# Minibinder mutations at an ACT domain-containing protein

The target is an ACT domain-containing protein from Fructilactobacillus sanfranciscensis.

Target sequence: MTIAKKYIVNKELLPTILPKVVKAYKLLDSGKAKSISNAAKQIGISRDVIYKYRGLISDYDDSELSKKVIFSVRINDQYGVMSKILTVISKNDASVITINMTLPIHKEAVINFTIDTHQLRESLHEMLDEINELPEIISVNLISAE

Starting binder sequence: NKKERRNEMGTLTLTETFELETKNKNGEIVIKEHTVTVQQESTQEQQIEVAERKAKIIYEIYLILKELAEKQ

Backbone model:
Amino acid sequence: MTIAKKYIVNKELLPTILPKVVKAYKLLDSGKAKSISNAAKQIGISRDVIYKYRGLISDYDDSELSKKVIFSVRINDQYGVMSKILTVISKNDASVITINMTLPIHKEAVINFTIDTHQLRESLHEMLDEINELPEIISVNLISAE
Amino acid sequence: NKKERRNEMGTLTLTETFELETKNKNGEIVIKEHTVTVQQESTQEQQIEVAERKAKIIYEIYLILKELAEKQ
Repeated sequence: MTIAKKYIVNKELLPTILPKVVKAYKLLDSGKAKSISNAAKQIGISRDVIYKYRGLISDYDDSELSKKVIFSVRINDQYGVMSKILTVISKNDASVITINMTLPIHKEAVINFTIDTHQLRESLHEMLDEINELPEIISVNLISAE
Repeated sequence: NKKERRNEMGTLTLTETFELETKNKNGEIVIKEHTVTVQQESTQEQQIEVAERKAKIIYEIYLILKELAEKQ
């Protein structure tokens, strides 16, 4: 399995034409431009430039709209634990996107969190360990990162 | 037992989506969307009680997220 290497750079290091090309791709992807010719006219660049860089450059924020992490938490006592989990997530500058809770007949519950870690202050594993140390937590399982 | 042959289990799901205002690093107001789903297996006889419990759980989660957003 071969993965091509990519670099992330501040746009100020790029020739000014390249950020314009990215804007053209965004117009095409959003439907605000109906064709490559239309996108070229709106941005003020040539069609040749749009074709030349296709698939070679993208906005870092777009390709990382959010660094989504999915993890599962199994708990044995639901009173107050949600507030504690959400507080840890917020304290680490992660943002909750979805919460999916399945309540069994017994006291145990499974909660699946999808969070945005774009601005995460510390490592993901340190945050998950902090959650796992809460007394109500049976287990924390990372499902998916990035 | 023959008396309760109609107690079929089903999954009751309640989903709510809400938006909360928060501040970014620059003090600008940003709107973030949150989706909360709670599901539980229940019989038809339990459906109203289960729905009310799940709505209460979702409302409590909303209040927690709102309070955390306001601290930002």

All structures and binding outcomes here are computer predictions, not measurements.

## The binder's second helix and second strand

Problem: Is p.Ile57Thr with p.Leu65Ile likely to make the starting binder stickier toward the target?

Solution: No, likely far less sticky, so the starting design remains the reference. In the binder's second helix, Ile57 rests against target Leu103 and Leu65 against target Leu86. The mutant docks differently: Thr57 has no stable partner, and Ile65 only grazes target Leu103 and Pro104. Both hydrophobic contacts are gone, though either mutation could be responsible.

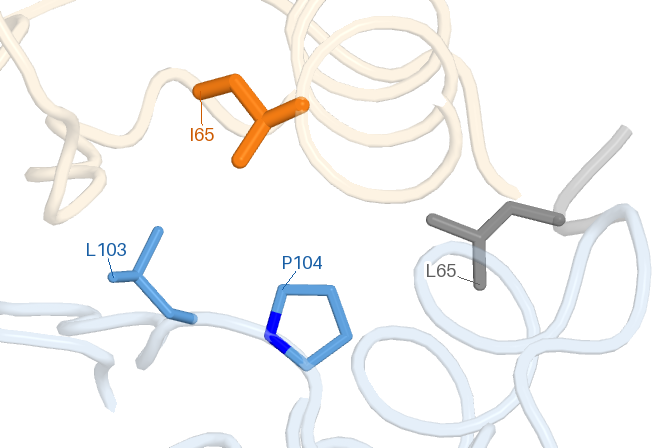
The p.Leu65Ile site near target Leu103 and Pro104, with the old binder laid onto the new pose (old side chain gray, new orange, target residues blue). Throughout, dashed lines are the polar contacts of just the one model drawn; the text goes by what most predictions agree on, which may be fewer bonds.

Problem: Predict the direction in which p.Thr35Arg with p.Ile57Lys shifts affinity.

Solution: Downward; affinity likely drops steeply. In the binder's second strand, Arg35 keeps the backbone hydrogen bonds Thr35 makes with target Ile97 and Ile99. Lys57 still lies against target Leu103 and adds Met101. Placing a charge beside these nonpolar side chains may be costly, but its effect is not isolated.

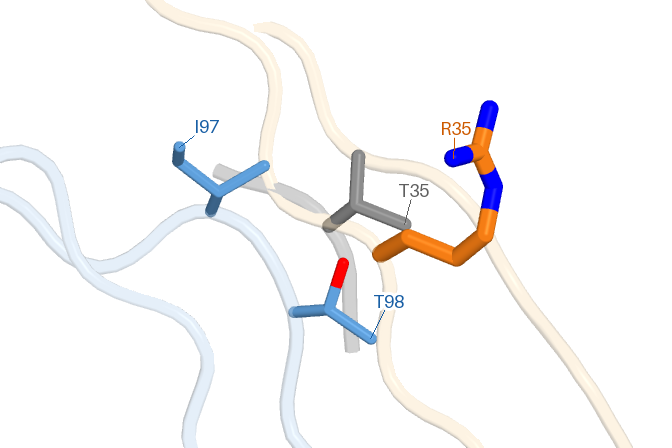
The p.Thr35Arg site with target Ile97 and Thr98.

Problem: Is the mutant carrying p.Ile64Leu and p.Leu65Pro predicted to lose affinity?

Solution: Yes, a large loss is predicted. Binder Ile64 sits against target Met82, Ser83 and Leu86, and Leu65 also meets Leu86. The mutant cannot be placed reliably on the target. Proline lacks the amide hydrogen a helix needs, so Pro65 plausibly distorts this contact surface.

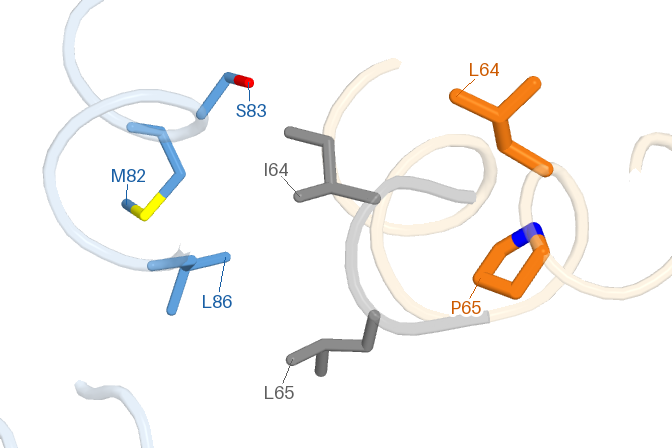
The p.Ile64Leu and p.Leu65Pro sites with target Met82, Ser83 and Leu86, the mutant overlaid on the reference pose.

Problem: Is predicted binding impaired by p.Thr37Asp, p.Val38Leu and p.Leu68Tyr?

Solution: Yes, severely impaired. In the reference, strand residue Thr37 pairs with the backbone of target Ile99 and Met101 and touches Asn100, while Val38 contacts target Leu103. Helix residue Leu68 covers target Leu86, Thr87 and Ser90. No dependable pose emerges for the mutant. Aspartate is a poor strand former and the other replacements add bulk, so each could contribute.

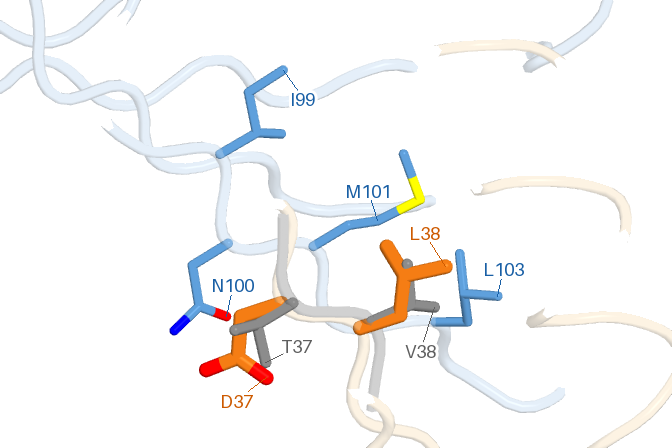
The p.Thr37Asp and p.Val38Leu sites with target Ile99, Asn100, Met101 and Leu103, the mutant overlaid on the reference pose.

Problem: Do p.Thr35Ile, p.Gln39Leu and p.Leu68Tyr make a predicted gain-of-affinity combination?

Solution: No, they greatly reduce predicted affinity and leave the binding mode uncertain. Binder Thr35 and Gln39 both pair with the target's backbone, Gln39 at Met101 and Leu103. Gln39 also hydrogen-bonds to target Thr102, which a leucine side chain cannot do. Tyr68 recurs from the previous mutant and may crowd the target's helix, but it is never tested alone.

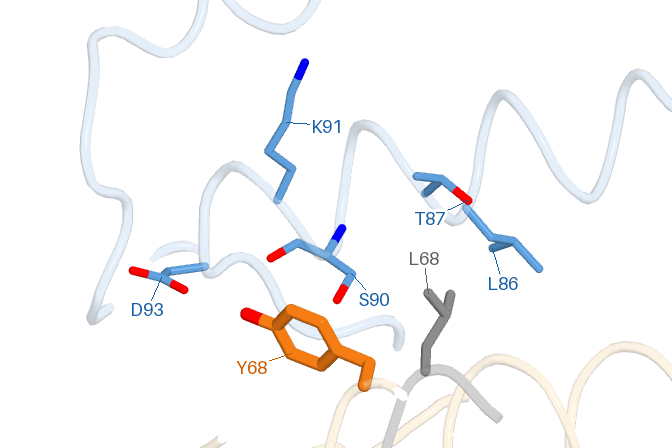
The p.Leu68Tyr site with target Leu86, Thr87, Ser90, Lys91 and Asp93, the mutant overlaid on the reference pose.

## The ends of the paired strand

Problem: Are p.Gln40Arg, p.Ser42Val and p.Arg53Glu likely to make the binder stickier?

Solution: No, likely less sticky. Arg40 leans on target Leu103 as Gln40 does, and strand position 42 has no lasting target contact with either side chain. Helix position 53 goes from no steady contact to brushing Leu103. These small differences do not explain the decline.

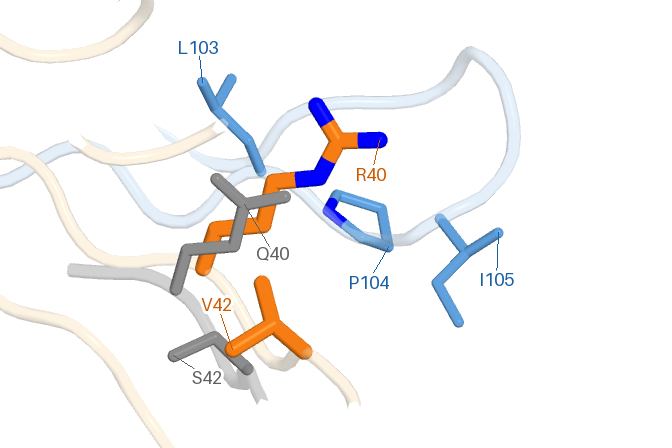
The p.Gln40Arg and p.Ser42Val sites with target Leu103, Pro104 and Ile105.

Problem: Which way is affinity expected to shift with p.Glu33Asp and p.His34Asn?

Solution: Sharply downward. Early in the binder's strand, Glu33 skims target Val96 and Ile97, and His34 hydrogen-bonds to the backbone of Val96. The mutant has no trustworthy pose. Aspartate and asparagine both suit strands poorly, and Asn34 may be too short to keep that bond.

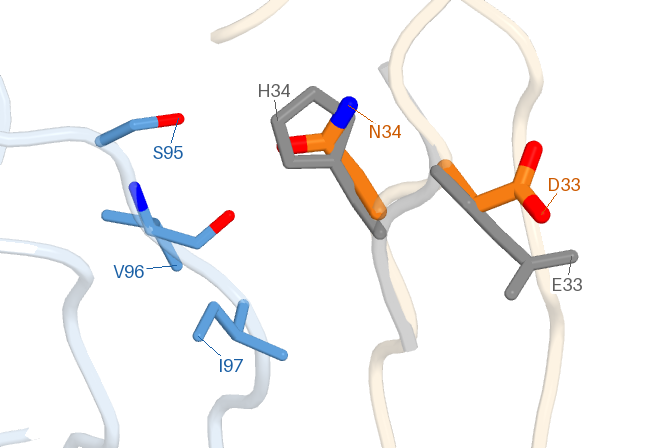
The p.His34Asn and p.Glu33Asp sites with target Ser95, Val96 and Ile97, the mutant overlaid on the reference pose.

Problem: Does the mutant with p.Lys32Leu, p.Glu33Leu and p.Val36Ala lose predicted affinity?

Solution: Yes, a great deal, and its placement becomes uncertain. In the reference strand, Lys32 lies against target Ser95, Glu33 makes only glancing contact, and Val36 meets target Ile99. Alanine probably gives up that hydrophobic contact and some strand stability, while the leucines remove charges. Their separate effects are unknown.

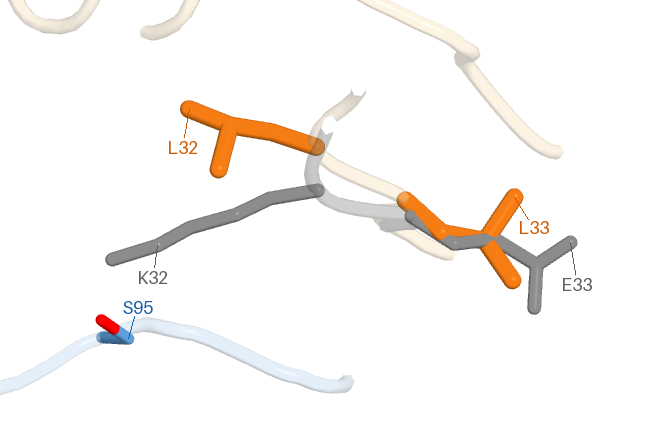
The p.Glu33Leu and p.Lys32Leu sites with target Ser95.

## The target's helix and the Leu103 patch

Problem: Is binding expected to be impaired by p.Val38Phe with p.Leu68Gln?

Solution: Yes, heavily, with no reliable pose. Binder Val38 contacts target Leu103, where a phenyl ring may not fit. Gln68 puts a polar amide where leucine covers target Leu86, Thr87 and Ser90. The original medium-sized aliphatic residues seem better suited, though this mutant cannot say which matters more.

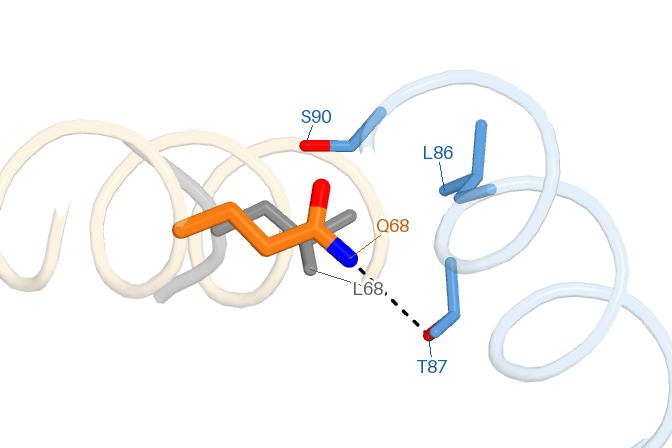
The p.Leu68Gln site with target Leu86, Thr87 and Ser90.

Problem: Is a gain of affinity predicted for p.Ile61Leu, p.Ile64Ala and p.Leu65Met?

Solution: No, a large reduction is predicted, and the docking is unresolved. These binder helix positions normally cover the target's helix: Ile61 at Met82, Ile64 at Met82, Ser83 and Leu86, and Leu65 at Leu86. All the replacements are nonpolar, which suggests that shape matters too. Ala64, in particular, could leave a gap.

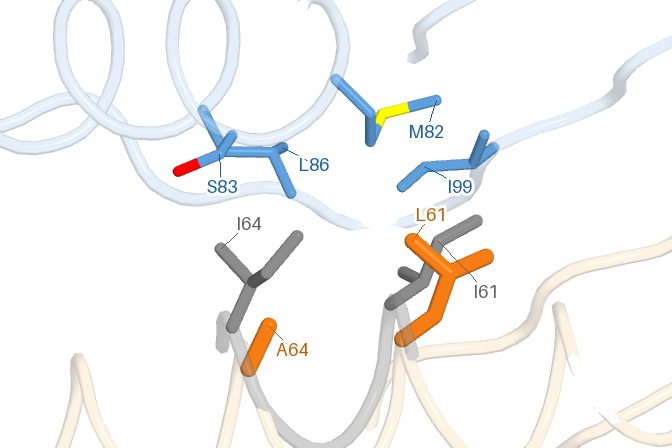
The p.Ile64Ala and p.Ile61Leu sites with target Met82, Ser83, Leu86 and Ile99, the mutant overlaid on the reference pose.

Problem: Is p.Gln40Ser with p.Arg53Glu likely to make the binder stickier?

Solution: Yes, likely stickier, and this mutant becomes the reference. Ser40 keeps the contact with target Leu103, Glu53 has no steady target partner, and binder Thr37 gains a hydrogen bond to target Asn100. The small serine may let the strand settle more closely. Glu53 also appears in the mutant with Arg40 and Val42, which is predicted to be weaker, so it does not guarantee a gain.

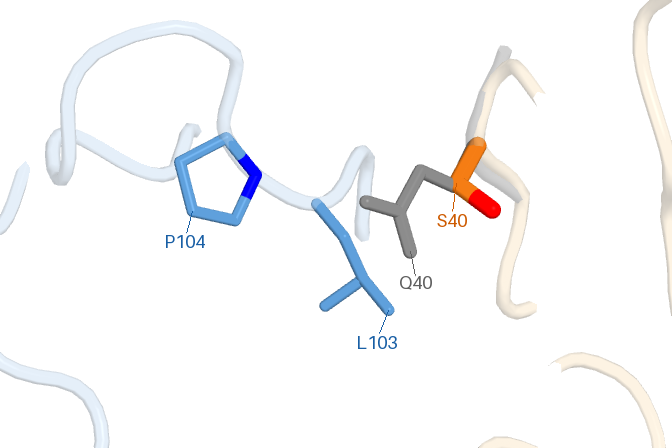
The p.Gln40Ser site with target Leu103 and Pro104.

Problem: Predict how p.Thr37Asp, p.Ile57Val and p.Leu68Pro shift affinity.

Solution: Downward; affinity likely falls far below the new reference, and no credible pose remains. The mutations replace binder Thr37, now hydrogen-bonded to target Asn100, trim Ile57 at target Leu103, and put proline into the helix opposite target Leu86, Thr87 and Ser90. Both the strand and the helix could be destabilized.

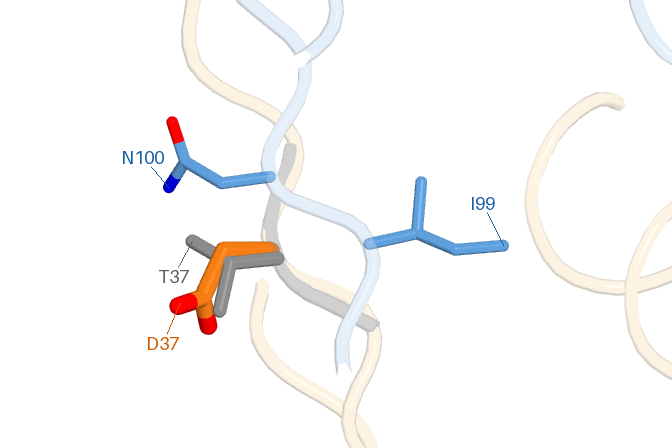
The p.Thr37Asp site with target Ile99 and Asn100.

Problem: Is the mutant with p.Gln39Ala, p.Ser40Val and p.Ile64Leu expected to lose affinity?

Solution: Yes, a large loss is expected. Yet Ala39 retains the backbone bonds to target Met101 and Leu103, Val40 still meets Leu103, and Leu64 still meets target Met82, Ser83 and Leu86. The contacts offer no explanation: keeping the same neighbours need not mean fitting them equally well.

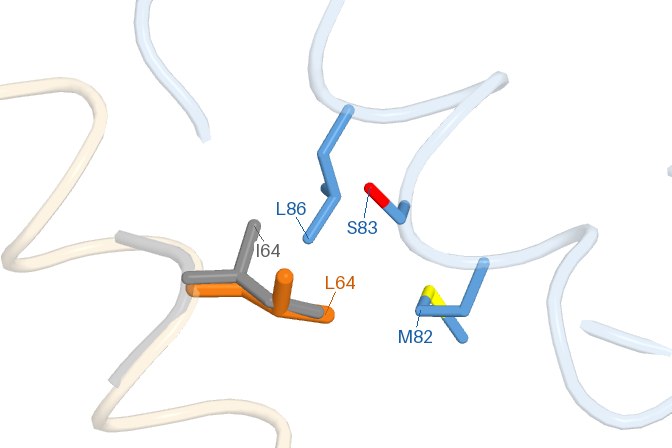
The p.Ile64Leu site with target Met82, Ser83 and Leu86.

## The binder's loops and the strand edge

Problem: Is predicted binding impaired by p.Lys25Glu with p.Gln39Glu?

Solution: Yes, impaired. Binder loop residue Lys25 rests on target Gln119, whereas Glu25 hardly reaches it. Glu39 preserves the backbone pairing with target Met101 and Leu103 and packs against Thr102, a contact Gln39 lacks in the current reference. The looser loop contact might outweigh that addition, but the mutations are not separated.

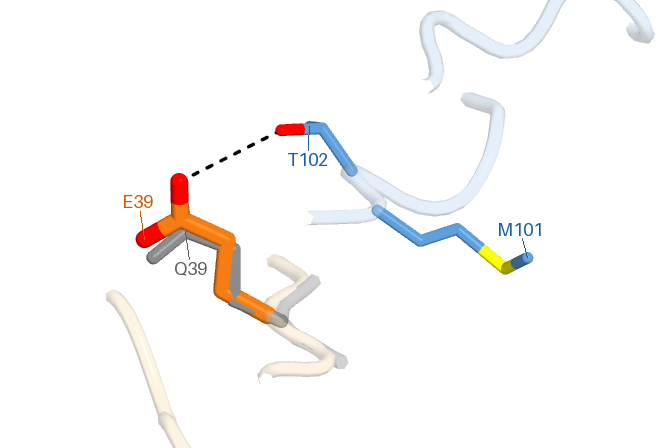
The p.Gln39Glu site with target Met101 and Thr102.

Problem: Do p.Glu21Pro, p.Gln39Glu and p.Lys54Ile make a predicted gain-of-affinity combination?

Solution: Yes, predicted affinity improves, and all three join the reference. Position 21, in the binder's first strand, has no steady target contact before or after. Glu39 again keeps its backbone bonds and adds target Thr102. Helix position 54, previously without a stable partner, now lightly touches target Leu103, perhaps extending the hydrophobic patch. Binder Lys25 leaves target Gln119. Glu39 also occurs in the preceding mutant, so its neighbours in the combination seem to matter, and no single mutation earns the credit.

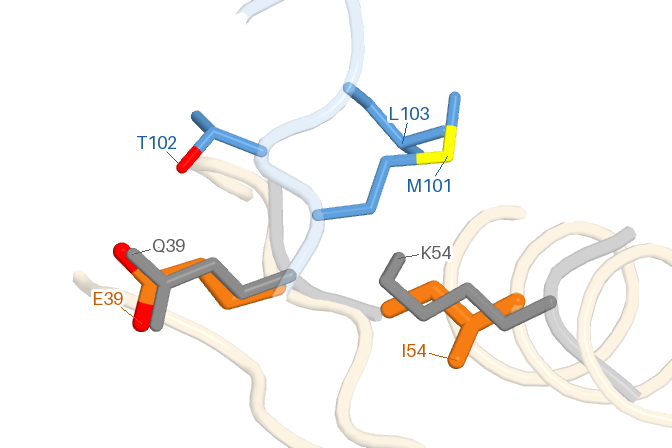
The p.Gln39Glu and p.Lys54Ile sites with target Met101, Thr102 and Leu103.

Problem: Is p.Lys25Glu with p.Thr35Glu likely to make the binder stickier?

Solution: No, likely about unchanged, so the reference stays. Binder Lys25 now forms a salt bridge with target Asp93 but sits near the like-charged target Arg121. Glu25 gives up both and only brushes target Gln119, so the effects may offset. Glu35 keeps the backbone bonds to target Ile97 and Ile99. Elsewhere, binder Ser40 gains a hydrogen bond to the backbone of target Leu103, binder Ile57 trades Leu103 for target Tyr79, and binder Lys32 leaves target Ser95.

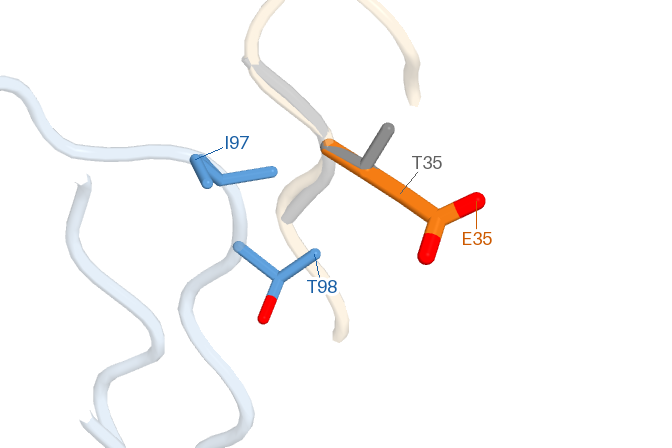
The p.Thr35Glu site with target Ile97 and Thr98.

Problem: In which direction are p.Ser40Thr, p.Ile57Thr and p.Gln72Phe predicted to shift affinity?

Solution: Downward, by a wide margin. Thr40 still contacts target Leu103, but Thr57 only skims target Met101 and Leu103. At the binder's C-terminus, Phe72 lies against target Ser90 without the hydrogen bond Gln72 makes. Weaker hydrophobic packing and the missing bond could both contribute.

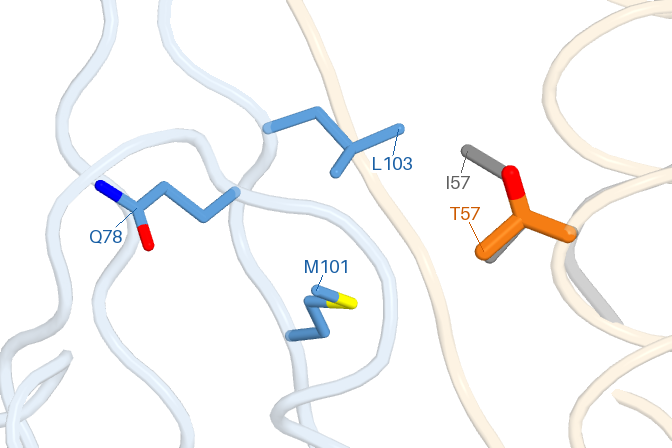
The p.Ile57Thr site with target Gln78, Met101 and Leu103.

## What this target wants

The best design carries p.Glu21Pro, p.Gln39Glu, p.Gln40Ser, p.Arg53Glu and p.Lys54Ile. It has a confidently modelled interface and is predicted to bind far better than the starting design.

Final binder sequence: NKKERRNEMGTLTLTETFELPTKNKNGEIVIKEHTVTVESESTQEQQIEVAEEIAKIIYEIYLILKELAEKQ

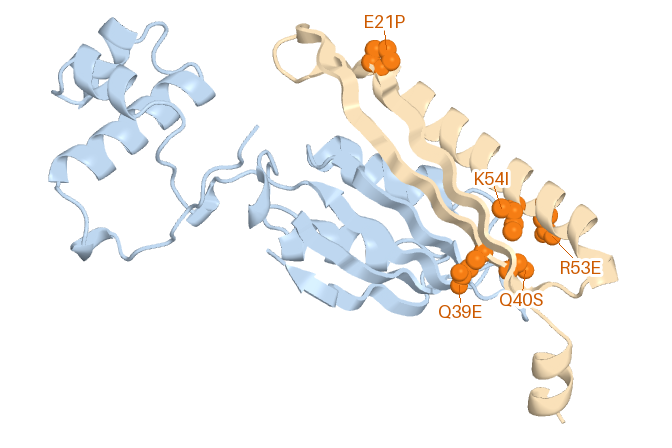
The whole final complex, with the target pale blue, the binder pale orange and side chains that differ from the start as orange spheres.

The predictions favor a binder strand paired with the target's edge from Ile97 to Leu103, through backbone bonds at binder positions 35, 37 and 39. Position 35 accepts threonine or, alongside Glu25, glutamate. The favored strand has His34 bonding to target Val96, Thr37 bonding to target Asn100, and compact valines at 36 and 38 against target Ile99 and Leu103. Glu39 against target Thr102 and a small serine at 40 are favored within their combinations.

The predictions also favor keeping the binder's aliphatic helix face: Ile57 at target Leu103, and Ile61, Ile64, Leu65 and Leu68 along the target's helix from Met82 to Ser90, followed by a hydrogen-bonding Gln72. Every mutant that alters this face is predicted to bind far worse, although always with several mutations at once. With that caveat, the predictions argue against helix prolines, polar residues at 57 or 68, aromatic bulk at 38 or 68, alanine at 36 or 64, and aspartate or asparagine at 33, 34 or 37.